# A minibinder for ribosomal RNA large subunit methyltransferase H

The target is ribosomal RNA large subunit methyltransferase H from an unclassified Lactobacillus.

Target sequence: MLKIKIIAVGKIKEKYFQAGIDEYQKRMQIFAKTELITVSEEKFNGTPGEQQIKKIVEQEALRINEQIKPGEYVIANMIQGKQLSSIEFAKEISKIELTSSTIDFIIGGSYGLPDNFQRDLAISFGKMTFPHQLFRLVLCEQIYRALMINNHRQYHK

Its site is largely helical. Tyr16, Phe17, Tyr24, Leu134 and Val138 provide aromatic and aliphatic surface, joined by Phe125 and Phe130 from a loop. The charged residues include Arg27, Glu141 and Arg145.

The binder has 66 residues and meets the site with helices 1 and 3.

Starting design: HVEEEAMQLILLMDSATDASEAGEFGNEEEFKAFAANLQKEKGFSPDPKFQEAVAELTELLASMLF

Folding the sequences together gives this model.
Amino acid sequence: MLKIKIIAVGKIKEKYFQAGIDEYQKRMQIFAKTELITVSEEKFNGTPGEQQIKKIVEQEALRINEQIKPGEYVIANMIQGKQLSSIEFAKEISKIELTSSTIDFIIGGSYGLPDNFQRDLAISFGKMTFPHQLFRLVLCEQIYRALMINNHRQYHK
Amino acid sequence: HVEEEAMQLILLMDSATDASEAGEFGNEEEFKAFAANLQKEKGFSPDPKFQEAVAELTELLASMLF
Repeated sequence: MLKIKIIAVGKIKEKYFQAGIDEYQKRMQIFAKTELITVSEEKFNGTPGEQQIKKIVEQEALRINEQIKPGEYVIANMIQGKQLSSIEFAKEISKIELTSSTIDFIIGGSYGLPDNFQRDLAISFGKMTFPHQLFRLVLCEQIYRALMINNHRQYHK
Repeated sequence: HVEEEAMQLILLMDSATDASEAGEFGNEEEFKAFAANLQKEKGFSPDPKFQEAVAELTELLASMLF
């Protein structure tokens, strides 16, 4: 059975976001083992400059990388990633399943991921200014939708 | 209220993506009108923070769909 890990920087602050994420995680468990892993954000007082942002994202990436095991397929949410339709996303997951038993989805913190973050695939939702909590909720729904498509469910006719 | 708000977010997500895949929207403006009407019909929480979250979710969904 496919295992899906979602590795994200920072805690969910709003309980309705957490409850929404929990609902989609529950739905996904019909098709895959799921694990949501939160790593600590790097704190900074005030507005960081360009070099401070670079250090922040590098430190957060180190914490993310500690959660990734050898042989796992890594999909990173990045501004430069591919924008995929739900059908295209489902096809990518289906192809990955042929060679990997675990897919790790990475969501960076407020400043994203380093440009050189090691990944097998980069995806994008188009806009980068939304709160990471919102991206996490939407990612969970999109993964669930992809699993439904791959299992020929009514969710995507 | 939190449980209700969570269900409202899920309703918006499920309804918007199902309706979009059924071809119910020709453009972003039609989608936003759908989302606004759904909120009114289902009596979404008036809490200002939640309303901001719904607005941001609507913008993100529009960006993904169009």

All structures are computed, and every effect described is a model's estimate of interface quality rather than a measurement. Each round applies two binder changes to the working design, the best so far.

## Round 1: T17Q and L60M

Binder Thr17, in helix 1, touches target Glu141 and hydrogen-bonds to Arg145. Binder Leu60, in helix 3, rests against target Phe130, Leu134 and Val138.

Predicted binding is essentially unchanged, so the starting design stays. Met60 additionally reaches target Phe125 and Phe135, while Gln17 only leans on Arg145. Extra packing may offset the lost hydrogen bond.

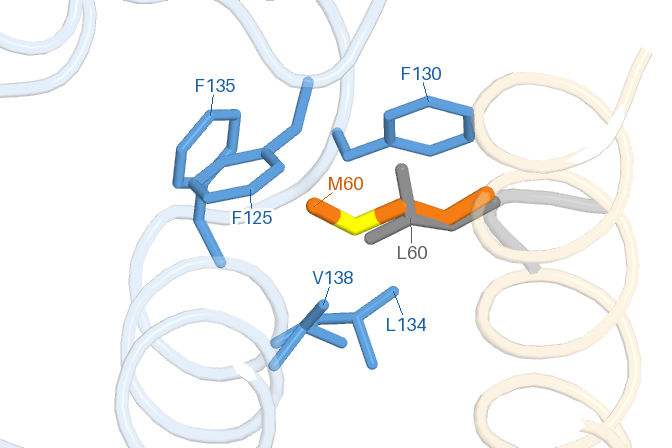
L60M among target Phe125, Phe130, Leu134, Phe135 and Val138, with the old side chain gray, the new one orange and target residues blue. Here and below, any dashes link polar atoms that lie close in one sampled model; the text goes by what most predictions agree on, which may be fewer bonds.

## Round 2: M13I and T17R

Binder Met13, in helix 1, contacts target Tyr24, Val138 and Glu141. A turn later, Thr17 meets Glu141 and Arg145.

Predicted binding is improved, and both changes enter the working design. Ile13 trades target Val138 for Leu137, which binder Leu9 now also touches. Arg17 forms a salt bridge with target Glu141 and hydrogen bonds with Ser86 and Gln142, despite the like charge of nearby Arg145. Either the hydrophobic repacking or the polar links could be responsible.

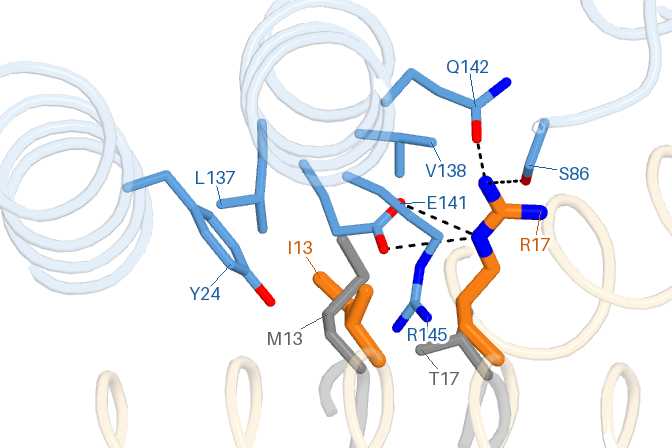
M13I and T17R near target Tyr24, Ser86, Leu137, Glu141 and Arg145.

## Round 3: I13V and K49Q

Binder Ile13 touches target Tyr24, Leu137 and Glu141. Binder Lys49, in helix 3, forms a salt bridge with the target's Glu14.

The pair is predicted to be deleterious and is dropped. Val13, one carbon shorter, reaches only Glu141, and Gln49 replaces the charge pair with a hydrogen bond. Both losses plausibly contribute.

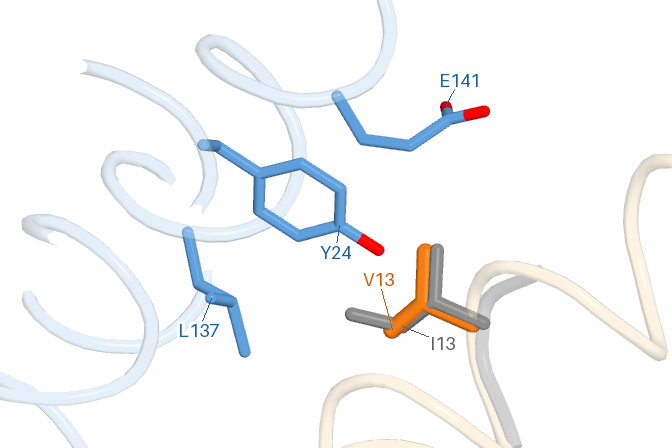
I13V beside target Tyr24, Leu137 and Glu141.

## Round 4: E5Q and T58V

Binder Glu5, early in helix 1, lies against target Tyr16. Binder Thr58, in helix 3, has no consistent target contact.

By the model, this variant is more likely to bind, and it becomes the working design. Gln5 still lies against Tyr16 and Val58 makes no lasting contact, so the contacts do not explain the gain.

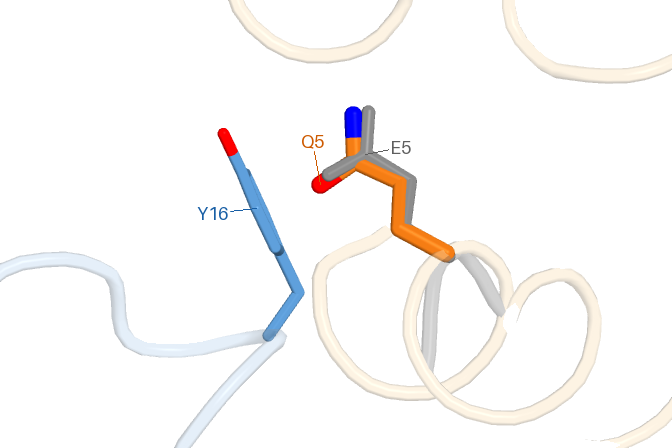
E5Q against target Tyr16.

## Round 5: D14E and K32R

Binder Asp14, in helix 1, hydrogen-bonds to target Tyr24 and pairs with Arg27, close to the like-charged Glu141. Binder Lys32, in helix 2, makes no steady target contact.

The changes are predicted to be beneficial and are both kept. Binder Glu14 retains both polar links, adds packing on Tyr24 and no longer sits so near Glu141. Its extra reach may place the charge better, though Arg32, still without contacts, could contribute indirectly. Meanwhile, binder Ile13 loses target Tyr24, and Arg17 its bond to Gln142.

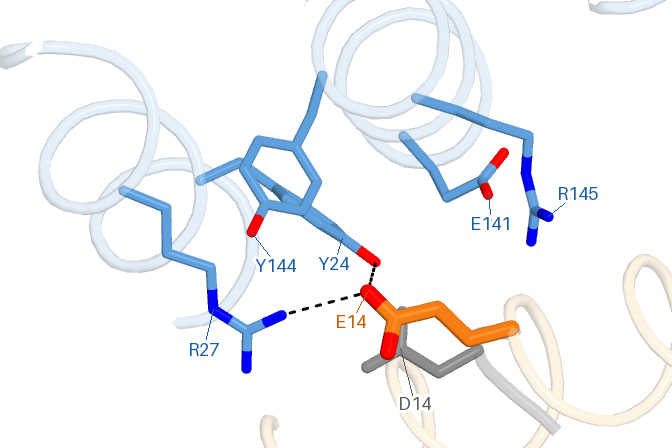
D14E near target Tyr24, Arg27 and Glu141.

## Round 6: I10Y and E59W

Binder Ile10, in helix 1, sits over target Gly20, Glu23 and Tyr24. Binder Glu59, in helix 3, leans on target Phe130.

Predicted binding is greatly reduced, and neither change is kept. Tyr10 loses Gly20, binder Met7 loses target Glu23, and Trp59 gains no new partner. A large ring may fit poorly where the helices approach closely over glycine, though Trp59 could share the cost.

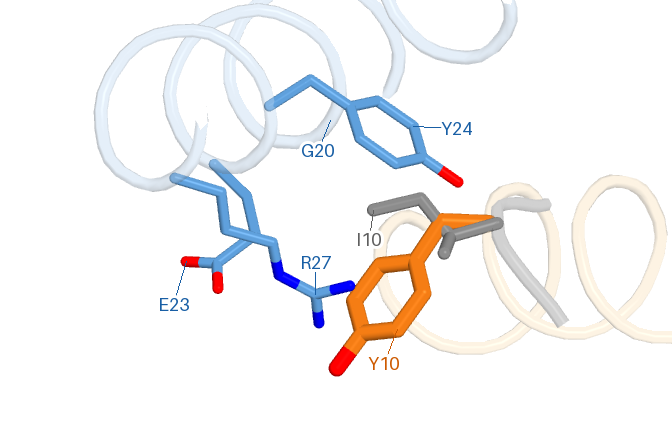
I10Y by target Gly20, Glu23 and Tyr24.

## Round 7: L9V and I10L

Binder Leu9, in helix 1, spans target Tyr16, Phe17 and Leu137. Its neighbor Ile10 covers Gly20, Glu23 and Tyr24.

The model rates this variant less likely to bind, so it is set aside. Leu10 keeps the same partners, but Val9 reaches only Phe17, and binder Lys49 loses its salt bridge. Shortening position 9 is the likelier cause.

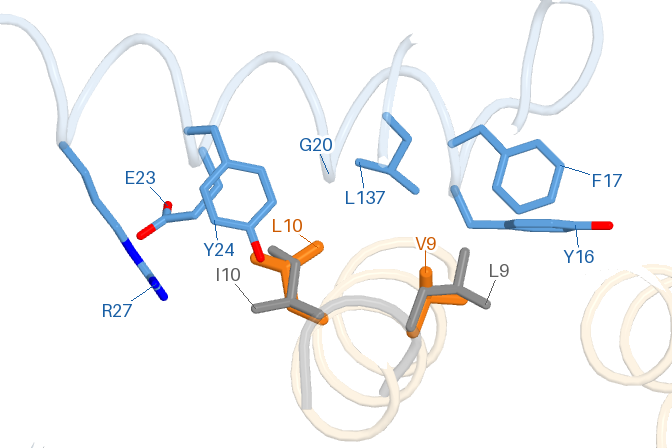
L9V and I10L near target Tyr16, Phe17, Gly20, Tyr24 and Leu137.

## Round 8: A6V and L57F

Binder Ala6, in helix 1, nestles against target Tyr16 and Ala19. Binder Leu57, in helix 3, touches target Leu134.

The pair is predicted to be strongly deleterious and is discarded. Phe57 adds target Phe17 and Leu137, but Val6 loses Tyr16, binder Leu9 loses Leu137, and Ile10 loses Gly20. Added bulk at either position may push helix 1 out of place.

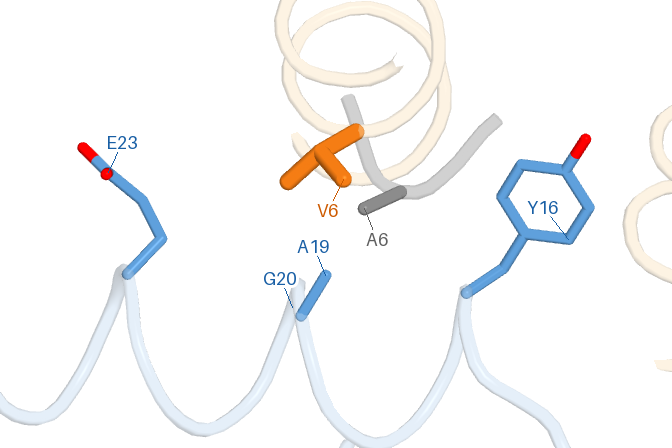
A6V beside target Tyr16 and Ala19.

## Round 9: L9I and L60I

Binder Leu9 contacts target Tyr16, Phe17 and Leu137, while Leu60 now lies among Phe130, Leu134, Phe135 and Val138.

Predicted binding is reduced, and both leucines stay. Ile9 keeps its partners, but Ile60 misses Phe135 and Val138, and binder Lys49 again loses its salt bridge. Branching next to the backbone may leave the hollow around position 60 underfilled.

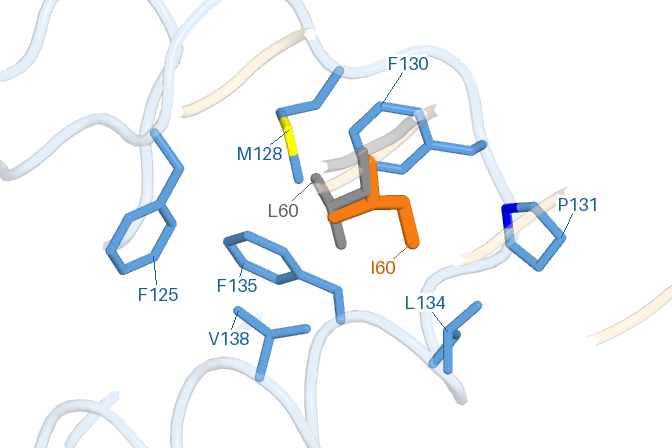
L60I near target Phe130, Leu134, Phe135 and Val138.

## Round 10: A6P and E14L

Binder Ala6 touches target Tyr16 and Ala19, and binder Glu14 links target Tyr24 and Arg27.

This variant is far less likely to bind, by the model, and is dropped. It yields no reliable arrangement from which to read contacts. Proline tends to disrupt helices, and leucine cannot make glutamate's polar links, so either could be the cause.

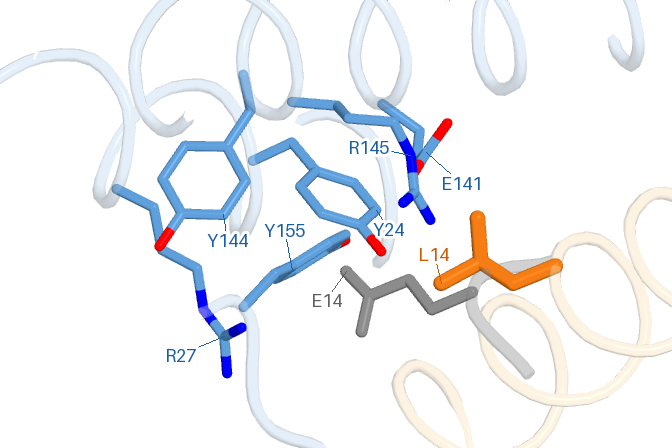
E14L with target Tyr24, Arg27, Glu141 and Arg145.

## Round 11: R17M and A19L

Binder Arg17 bonds to target Ser86, pairs with Glu141 and lies along Arg145. Binder Ala19, also in helix 1, has no steady target partner.

The pair is predicted to be neutral, leaving the working design as it is. Met17 touches only Arg145, and Leu19 finds no partner. Relief from like-charge repulsion may balance the lost polar links.

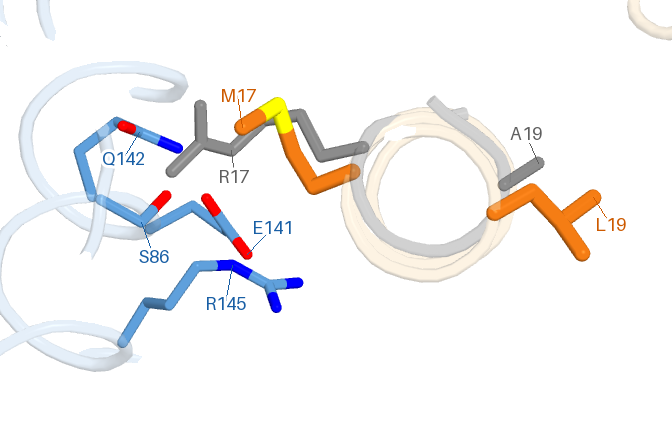
R17M near target Ser86, Glu141 and Arg145.

## Round 12: Q5E and R17I

Binder Gln5, which touches target Tyr16, reverts to glutamate. Binder Arg17, which meets target Ser86, Glu141 and Arg145, becomes isoleucine.

Predicted binding is about the same, and neither change is adopted. Glu5 keeps Tyr16, Ile17 rests on Arg145, and binder Ile13 gains target Val138. Neither Gln5 nor Arg17 appears essential.

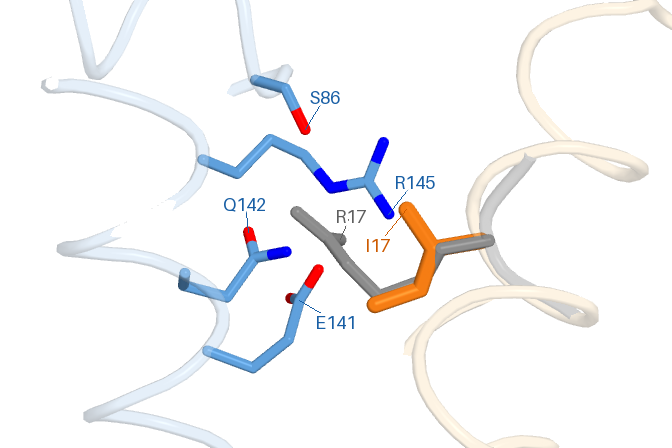
R17I with target Ser86, Glu141, Gln142 and Arg145.

## Round 13: R17I and A55S

Binder Arg17, beside target Ser86, Glu141 and Arg145, again becomes isoleucine. Binder Ala55, in helix 3, lacks a consistent target contact.

The predicted effect is neutral, so the working design stands. Ser55 makes no lasting contact, and Ile17 again touches only Arg145. Every residue tried at position 17 contacts Arg145, which may explain the tolerance.

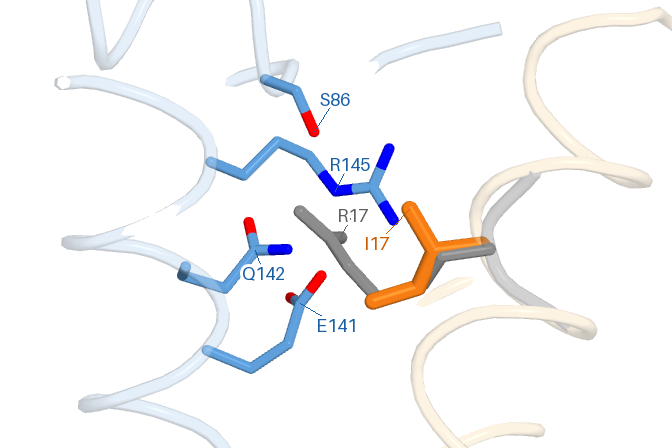
R17I near target Ser86, Glu141 and Arg145.

## Round 14: E14Y and E59M

Binder Glu14 engages target Tyr24 and Arg27, and binder Glu59 rests on target Phe130.

Predicted binding is sharply reduced, and the variant is discarded. The binder docks differently: Tyr14 touches target Val138 and hydrogen-bonds to Glu141 and Gln142, while Met59 has no steady contact. With round 10, this suggests that the acid at position 14 helps position the binder, though neither round isolates it.

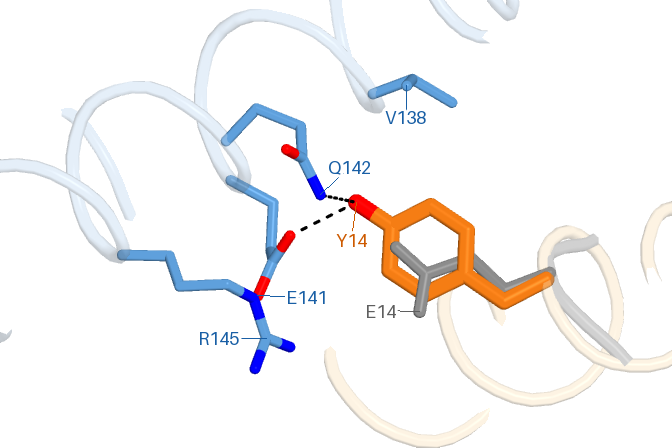
E14Y near target Val138, Glu141 and Gln142, with the old binder laid onto the new pose.

## Round 15: E21R and E59R

Binder Glu21, in helix 1, hydrogen-bonds to target Ser86 and pairs with Arg145. Binder Glu59 touches target Phe130.

The charge reversals are predicted to be deleterious and are not kept. Arg21 bonds instead to target His156 and the backbone of Lys157, while Arg59 only grazes Phe130. Losing the salt bridge to Arg145 is a plausible cost, as is the poorer packing.

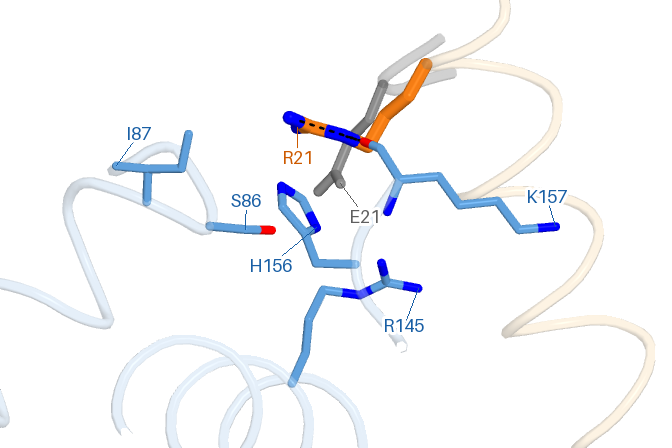
E21R near target Ser86, Arg145, His156 and Lys157.

## Round 16: L9M and F50W

Binder Leu9 contacts target Tyr16, Phe17 and Leu137. Binder Phe50, in helix 3, also meets Tyr16.

By the model, the variant is much less likely to bind, and it is dropped. Both new residues keep the old partners, though binder Ala53 loses target Phe17 and Ser63 gains a bond to the Phe125 backbone. Tryptophan may crowd this corner, but the contacts hardly explain so large a decline.

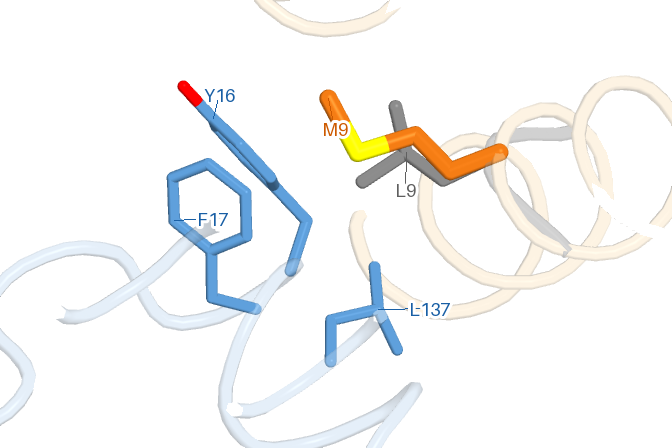
L9M against target Tyr16, Phe17 and Leu137.

## The final design

The best design is that of round 5, carrying E5Q, M13I, D14E, T17R, K32R and T58V. Its interface is confidently modelled, and predicted binding is greatly improved over the start.

Final sequence: HVEEQAMQLILLIESARDASEAGEFGNEEEFRAFAANLQKEKGFSPDPKFQEAVAELVELLASMLF

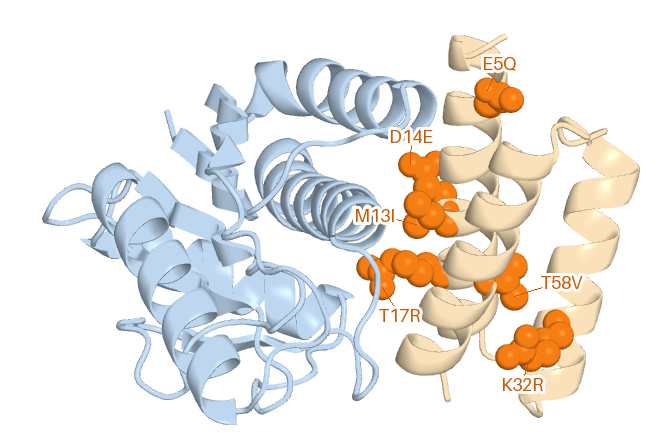
The final complex, with the target pale blue, the binder pale orange and side chains that differ from the start as orange spheres.

## What the target wants

The predictions favor closely fitted hydrophobic side chains: binder Leu9 across target Tyr16, Phe17 and Leu137, Ile13 beside Leu137, and Leu60 among Phe130, Leu134, Phe135 and Val138. They also favor a small residue at 6 and an aliphatic one at 10, over target Gly20.

Acids suit the target's arginines, with binder Glu14 facing Arg27 and Tyr24, and Asp18 and Glu21 facing Arg145. Binder Lys49 pairs with the target's Glu14. Position 17 accepts arginine, methionine or isoleucine.

Changes came in pairs, so individual effects remain inferences. Still, the predictions argue against valine at 9 or 13, isoleucine at 60, proline at 6, extra bulk at 6, 10, 50 or 57, and replacing glutamate at 14, 21 or 59 with hydrophobic or basic residues.